Side-chain edits in a minibinder for CDP-paratose 2-epimerase

The target was bacterial CDP-paratose 2-epimerase: MQREEGDCRQALWVERDRARGGTYRLHSRILLPREREGVFEFFSDAHKLESITPDWLQFKVLTPRPIEMQEGCEIDYRLRLHGIPIRWRSRISVWEPCERFVDEQVRGPYRLWRHEHRFEERPEGTLVTDDVSYSVPGGALMHRLFVGRDVRAIFEYRQRRLLEEFSGQGSHGERPSGSSAACAGAADG

The starting design was a helical minibinder of 67 residues: SLPGETDEERARRRGQEILDSPEFQAKLRKRADPGDDPEYVLRAAYEYLVALYYARNPEDDERLRRQ

Predicted starting complex, target first:
Amino acid sequence: MQREEGDCRQALWVERDRARGGTYRLHSRILLPREREGVFEFFSDAHKLESITPDWLQFKVLTPRPIEMQEGCEIDYRLRLHGIPIRWRSRISVWEPCERFVDEQVRGPYRLWRHEHRFEERPEGTLVTDDVSYSVPGGALMHRLFVGRDVRAIFEYRQRRLLEEFSGQGSHGERPSGSSAACAGAADG
Amino acid sequence: SLPGETDEERARRRGQEILDSPEFQAKLRKRADPGDDPEYVLRAAYEYLVALYYARNPEDDERLRRQ
């Protein structure tokens, strides 16, 4: 019975949060053919987010390297929506190396943005799960017309770029045990 | 800025300019459903754009939100 694993290799959907009016949840799952430590190391560099974010957002990480990724870390970004330059600040509220982390918007275009990242080992690689809770001004109408479509498009691009990053030649070497130091360092950080 | 002053008026003017732009109007027509009330869509989009404009400067945006 392997249909469940095939069904879980890549998925993306958005649903209304029935417990909170005006709030939505985006779910993304993608299986990357690389060991968990190497995948987590990619996400532990905040500047790598630029490489998996669509050009039309004009997204840039403003906080200079190096960034000490750990609970309490704040990161500043800029982006552009409908011609409007926007400043966005996020804070890492949970940091569990190689397993999960959570970033939350402190300032930005959303009324709520909480993004949980999870990294689970699989025989074929790493299952990366994104769980985003969010809401925006204008509620359900603006979600239907703009925000829901844009957030979905952003995560579709993200999934495609991650597959290119981890499945293409020259992106990352396969290391059976090379990633344990990065995970240990992130935990002590 | 002080409550109810120039920054708020500027955000409303800028939000309206973006709403009226050919690029945004084309995007709005592409995304709106045929059954949507056109006047309601325009009003909601205006409020959305004005709110986005406040996000360009979070410190000022927080002060203006109290108005």
């Amino acid at each position: 019975m392997q249909r469940e694993e095939g069904d879980c290799r890549q998925a993306l959907w958005v649903e209304r949060d029935r417990a909170r009016g005006g709030t939505y949840r985006l779910h993304s799952r993608i299986l990357l053919p690389r060991e968990r430590e190497g995948v987590f190391e990619f996400f532990s560099d905040a500047h790598k987010l630029e490489s998996i974010t669509p050009d039309w957002l004009q997204f840039k990480v403003l906080t200079p390297r190096p960034i000490e990724m750990q609970e309490g870390c704040e990161i500043d970004y800029r982006l552009r929506l409908h011609g409007i330059p926007i400043r966005w600040r996020s804070r890492i509220s949970v940091w569990e190396p190689c397993e999960r982390f959570v970033d939350e918007q402190v300032r930005g275009p959303y009324r709520l943005w909480r993004h949980e990242h999870r990294f689970e080992e699989r025989p074929e690689g790493t299952l990366v799960t994104d769980d985003v809770s969010y809401s925006v001004p204008g509620g359900a109408l603006m979600h239907r017309l703009f925000v829901g479509r844009d957030v979905r498009a952003i995560f579709e691009y993200r999934q495609r770029r991650l597959l290119e990053e981890f499945s293409g030649q020259g992106s990352h070497g396969e290391r059976p045990s090379g990633s344990s130091a990065a995970c240990a360092g992130a935990a002590d950080g | 800025s002080l409550p109810g002053e120039t920054d708020e008026e500027r955000a409303r003017r800028r939000g309206q300019e973006i709403l009226d732009s050919p690029e945004f109007q084309a995007k709005l027509r592409k995304r709106a459903d045929p059954g949507d009330d056109p006047e309601y869509v325009l009003r909601a989009a205006y409020e959305y754009l004005v709110a986005l404009y406040y996000a360009r400067n979070p410190e000022d945006d927080e002060r203006l939100r109290r108005q």

The target site included a strand-and-loop segment from Arg80 to Arg87 and a helix carrying hydrophobic Leu141, Met142, Leu145, Phe146 and Val147, flanked by Arg144 and Arg149. All structures and binding effects here were computed, and none was measured. Each mutant was made from the running best, initially the starting design, and compared with it. Edited residues always belong to the binder, and their contact partners to the target.

1. The first mutant combined Val41→Arg and Leu49→His in helix 3. Val41 had grazed target Leu141 and Leu145, while Leu49 had rested against His82. Predicted binding was far weaker, and the starting design stayed. The mutant could not be placed reliably on the target. A charge beside two leucines or a polar ring replacing a nonpolar contact could have been responsible.

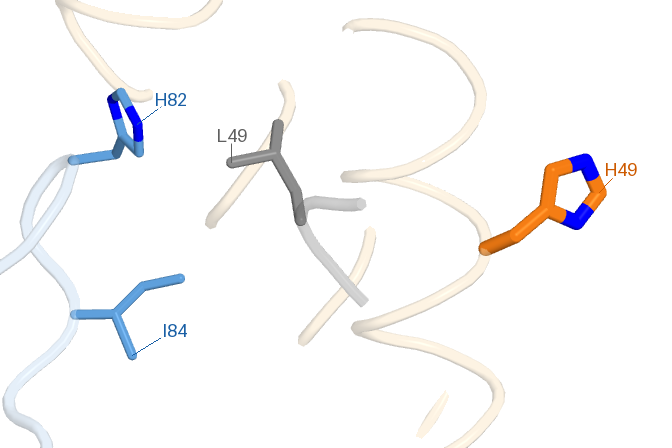
Leu49→His overlaid on the earlier pose near target His82 and Ile84, with the old side chain gray, the new one orange and target residues blue. Each close-up shows one of several predicted models, with close polar atoms joined by dashes; the description keeps to bonds found in a majority of the models.

2. Lys27→Leu and Arg31→Glu altered helix 2. Lys27 had hydrogen-bonded to His82 and touched Phe146; Arg31 had contacted Leu145, Phe146 and Arg149 and formed a salt bridge with Asp150. Predicted affinity was about the same, and neither edit was kept. Leu27 retained only Phe146, while Glu31 touched Leu145 and paired with Arg149. The new salt bridge may have helped offset the lost bonds.

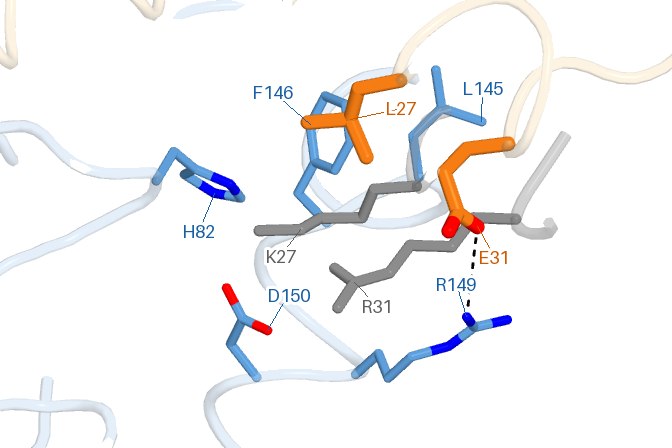
Arg31→Glu and Lys27→Leu with target His82, Leu145, Phe146, Arg149 and Asp150.

3. Arg31→Lys replaced the same partner of Asp150, and Ala45→Gln changed a helix 3 residue that had just reached Met142. This mutant was expected to be a far weaker binder and was dropped. No dependable pose emerged. Since position 31 had tolerated a charge reversal, the likelier cause was glutamine crowding the space beside Met142.

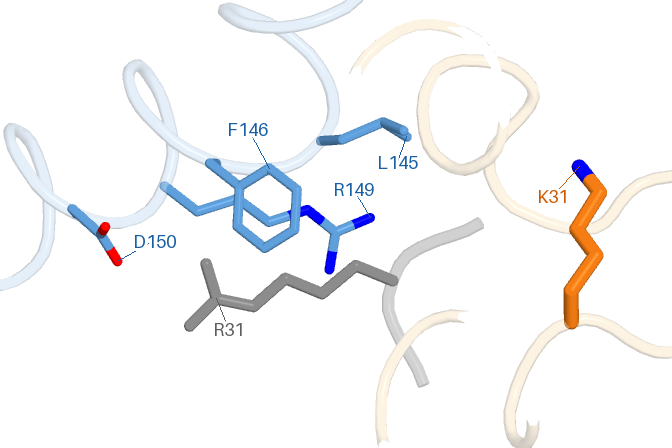
Arg31→Lys overlaid on the earlier pose, with target Leu145, Phe146, Arg149 and Asp150.

4. Next came Leu28→Ala and Asp33→Glu. Leu28, in helix 2, had leaned on Phe146, and Asp33, in the following loop, had paired with Arg144. The mutant underperformed in silico and was set aside. Glu33 preserved the salt bridge, but Ala28 made no lasting contact, suggesting that the cost lay in uncovering part of the phenylalanine ring.

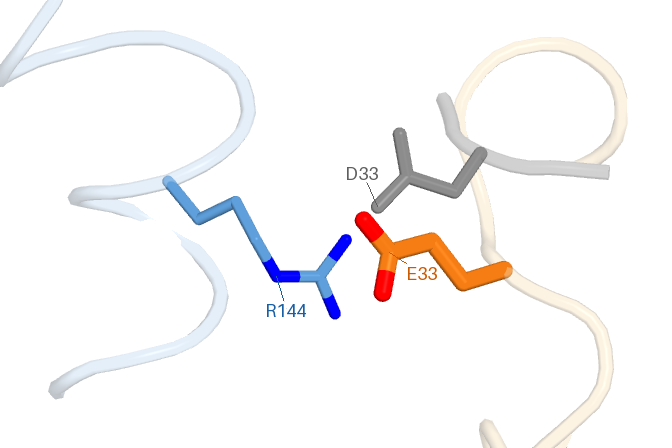
Asp33→Glu beside target Arg144.

5. Ala51→Leu and Leu52→Gln changed neighbors in helix 3. Ala51 had sat against Pro137, and Leu52 against Leu81 and Ile84. Predicted affinity was lower, so the running best stood. The pose was uncertain, but extra bulk at the proline or a polar amide in a hydrophobic patch could each explain the loss.

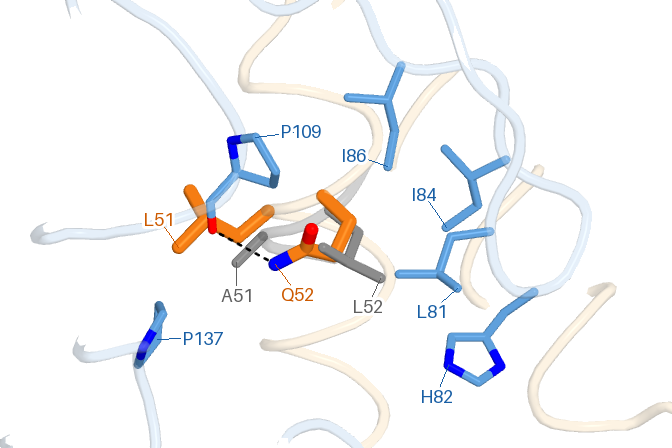
Leu52→Gln and Ala51→Leu among target Leu81, His82, Ile84, Ile86, Pro109 and Pro137.

6. Arg31→Leu was made alone, at the position spanning Leu145, Phe146, Arg149 and Asp150. Predicted binding was essentially unchanged, and arginine stayed. Leu31 still covered Leu145 and Phe146 but lost the polar contacts, implying that the salt bridge to Asp150 was dispensable.

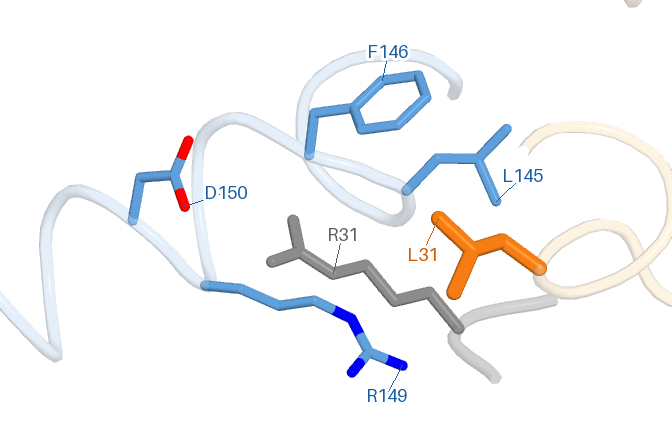
Arg31→Leu with target Leu145, Phe146, Arg149 and Asp150.

7. Ile18→Gln was paired with Asp61→Glu. Ile18, in helix 1, had lain against Ile84, whereas Asp61, in helix 4, had no regular partner. The mutant was predicted to bind far more weakly and was discarded. Without a trustworthy pose, contacts could not show which edit was responsible.

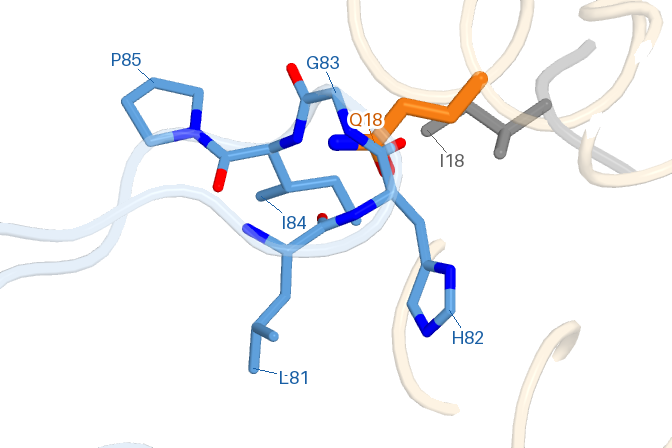
Ile18→Gln overlaid on the earlier pose, beside target Leu81 through Pro85.

8. Ile18→Gln was then made by itself, again replacing the isoleucine against Ile84. Predicted affinity was far higher, and this became the running best. Gln18 kept that contact and hydrogen-bonded to the backbone of His82, which an isoleucine side chain cannot do. Binder Ala44 gained contact with Gly138, and binder Ala55 gained contact with Ile86 and a backbone hydrogen bond to Arg87. The amide probably helped anchor the target loop. The comparison also implicated Asp61→Glu in the previous loss, at least alongside Gln18.

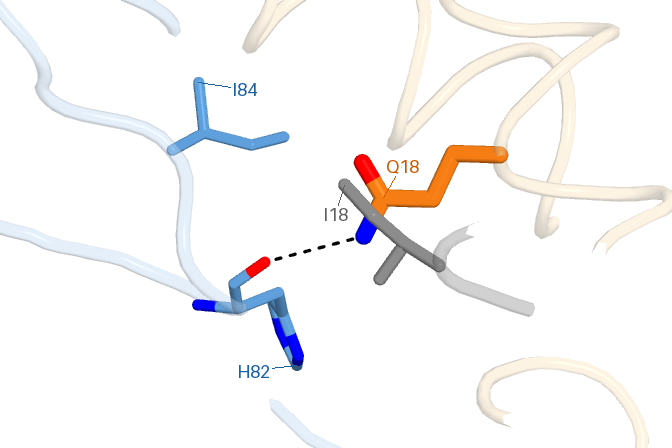
Ile18→Gln with target His82 and Ile84.

9. With Gln18 carried forward, Ala45→Ser and Tyr48→Ile edited helix 3. Ala45 had nestled against Met142; Tyr48 had hydrogen-bonded to His82 and also contacted Met142, Phe146 and Val147. Predicted binding was much weaker, and both edits were rejected. No pose was convincing. Losing a ring that bridged both halves of the site was a plausible cause, although a polar serine beside methionine may have contributed.

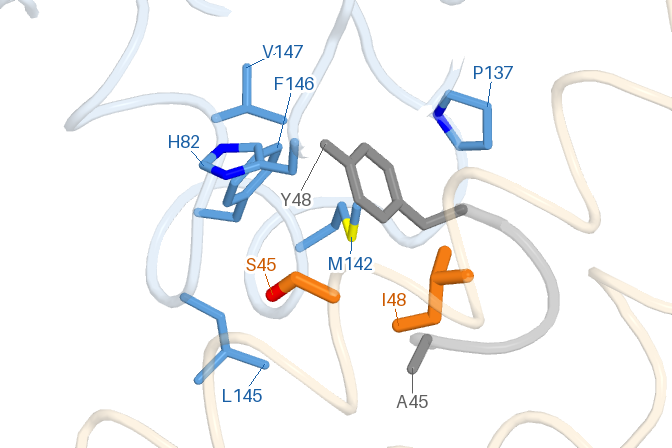
Tyr48→Ile and Ala45→Ser among target His82, Pro137, Met142, Leu145, Phe146 and Val147.

10. Lys27→His came with Ala32→Tyr. Lys27 had reached His82 and Phe146, and Ala32, in a loop, had brushed Leu145. The result was expected to be a weaker binder and was not kept. Neither new ring held a steady contact. Either the loss of lysine's reach or the added bulk in the loop may have mattered.

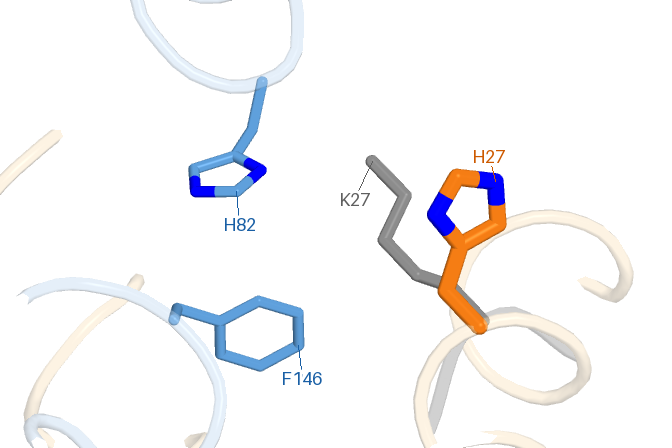
Lys27→His with target His82 and Phe146.

11. Leu28→Val shortened a side chain resting on Phe146, and Asp60→Gln changed a helix 4 residue with no consistent partner. Predicted affinity hardly moved, leaving the running best in place. Val28 still reached Phe146 and Gln60 remained free, though binder Lys27 lost its bond to His82. Valine apparently supplied the hydrophobic cover that alanine had not.

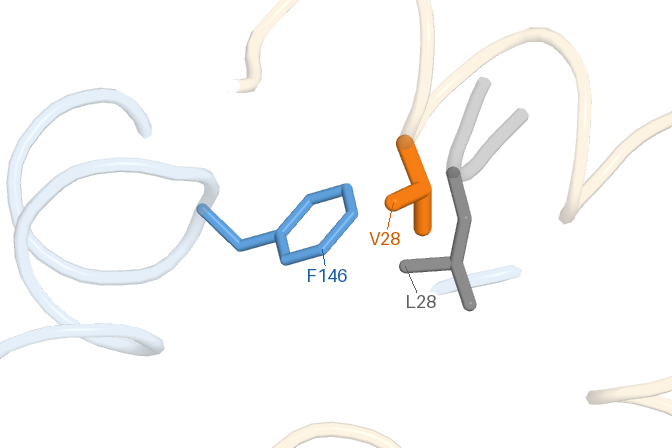
Leu28→Val beside target Phe146.

12. Tyr40→Glu was combined with Asp60→Asn. Tyr40, in helix 3, had only skimmed Leu141, and Asp60 had no stable contact. This mutant outperformed the running best in silico and replaced it. Glu40 still only skimmed Leu141, Asn60 lightly touched Arg107 and Gly108, and binder Arg31 regained packing against Arg149. These modest changes did not clearly explain the gain or assign it to either edit.

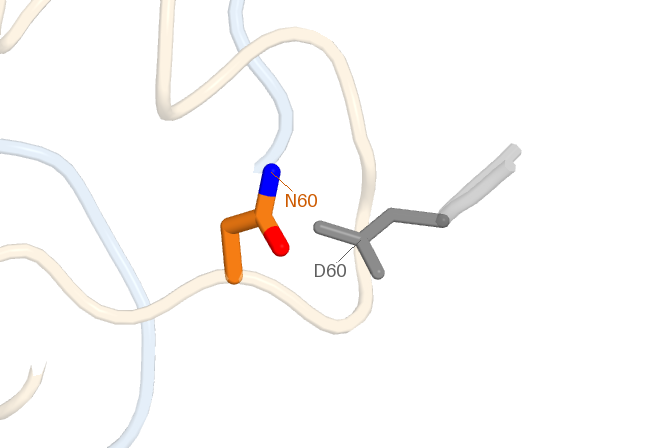
Asp60→Asn with the old binder overlaid on the new pose and no target residue near enough to draw.

13. Arg56→Ala and Asn60→Glu followed. Arg56, in the loop before helix 4, had lain across Ile84 and Pro85, while Asn60 had grazed Arg107 and Gly108. The mutant was predicted to bind more tightly and became the running best. Ala56 and Glu60 both touched Pro85, and binder Asn57 gained a backbone hydrogen bond to Pro85 and contact with Arg87. Together, the edits may have let the loop settle along the target strand.

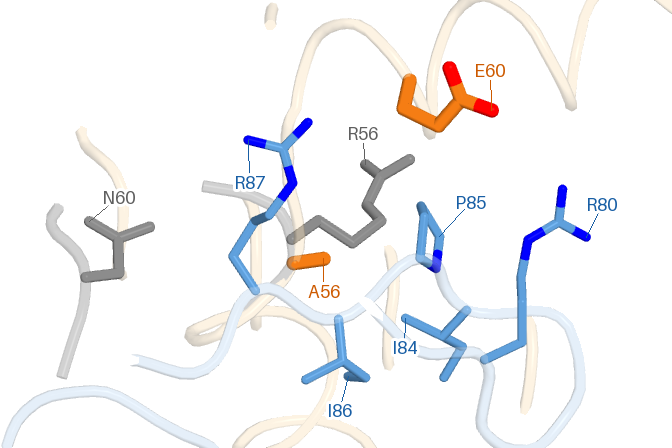
Arg56→Ala and Asn60→Glu with target Arg80 and Ile84 through Arg87.

14. Lys27→Asn and Ala32→Val changed the lysine engaging His82 and Phe146 and the alanine at the edge of Leu145. Predicted binding was about equal, and neither edit was adopted. Asn27 lost the hydrogen bond and scarcely reached Phe146; Val32 stayed peripheral. Lysine's bond thus seemed optional, so the tenth mutant's loss more likely reflected one or both of its new rings.

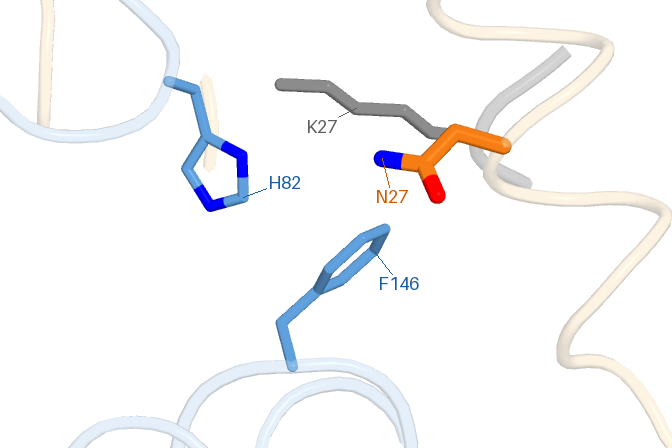
Lys27→Asn with target His82 and Phe146.

15. Tyr48→Phe and Leu52→Pro returned to helix 3. Tyr48 had linked His82 with Met142, Phe146 and Val147, and Leu52 had contacted Leu81, Ile84, Ile86 and Pro109. Predicted affinity was far lower, and the edits were dropped. The binder shifted: Phe48 left His82 and Phe146 for partners including Leu81 and Tyr110, while Pro52 touched only Gly108 and Pro109. Proline may have distorted the helix while removing leucine's packing, but the missing tyrosine hydroxyl could also have counted.

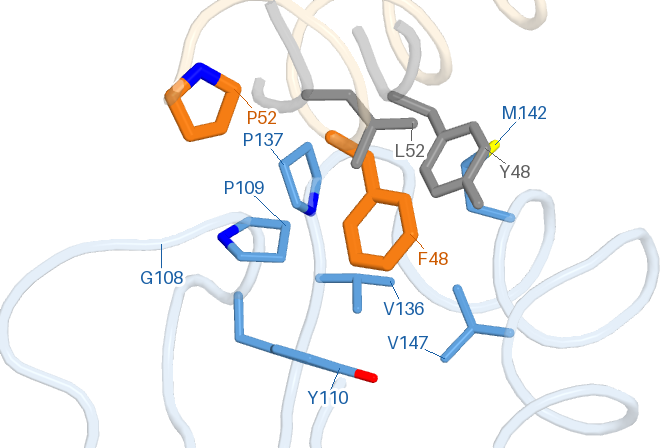
Tyr48→Phe and Leu52→Pro among target Gly108, Pro109, Tyr110, Val136, Pro137, Met142 and Val147.

The overall best was the thirteenth mutant, which differed from the start by Ile18→Gln, Tyr40→Glu, Arg56→Ala and Asp60→Glu. Its interface was modelled with confidence, and its predicted binding was far stronger than that of the starting design.

Its sequence was: SLPGETDEERARRRGQEQLDSPEFQAKLRKRADPGDDPEEVLRAAYEYLVALYYAANPEEDERLRRQ

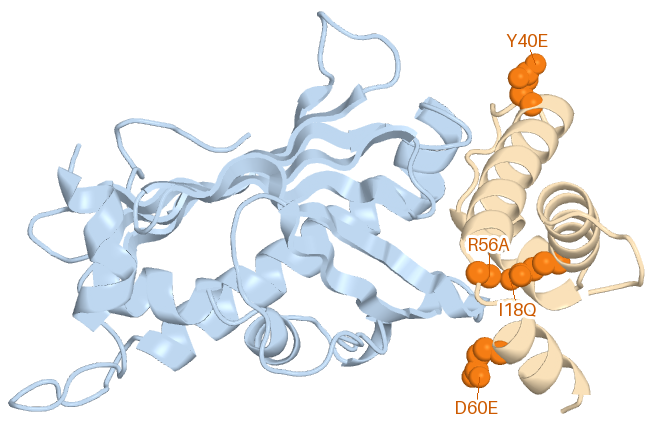
The final complex, with the target pale blue, the binder pale orange and side chains that differ from the start as orange spheres.

The predictions favored a binder with a hydrophobic center and well-placed hydrogen bonds around it. Binder Tyr48 bridged target His82 and the hydrophobic helix, Leu52 covered the patch around target Ile84, and leucine or valine at position 28 covered target Phe146. Glutamine at 18, reaching the target backbone, gave the only gain traced to a single edit. Glu40 and the Ala56 and Glu60 pair were favored only as parts of combined edits. Binder Asp33 and Asp36 paired with target Arg144, though the need for those charges went untested, while positions 27 and 31 tolerated several side chains.

On the less direct evidence of paired edits, the predictions favored keeping alanine at 45 and 51, nonpolar residues at 41, 49 and 52, and aspartate at 61. They argued against replacing Tyr48, trimming position 28 to alanine, adding rings at 27 and 32 together, or putting proline at 52 in the central helix.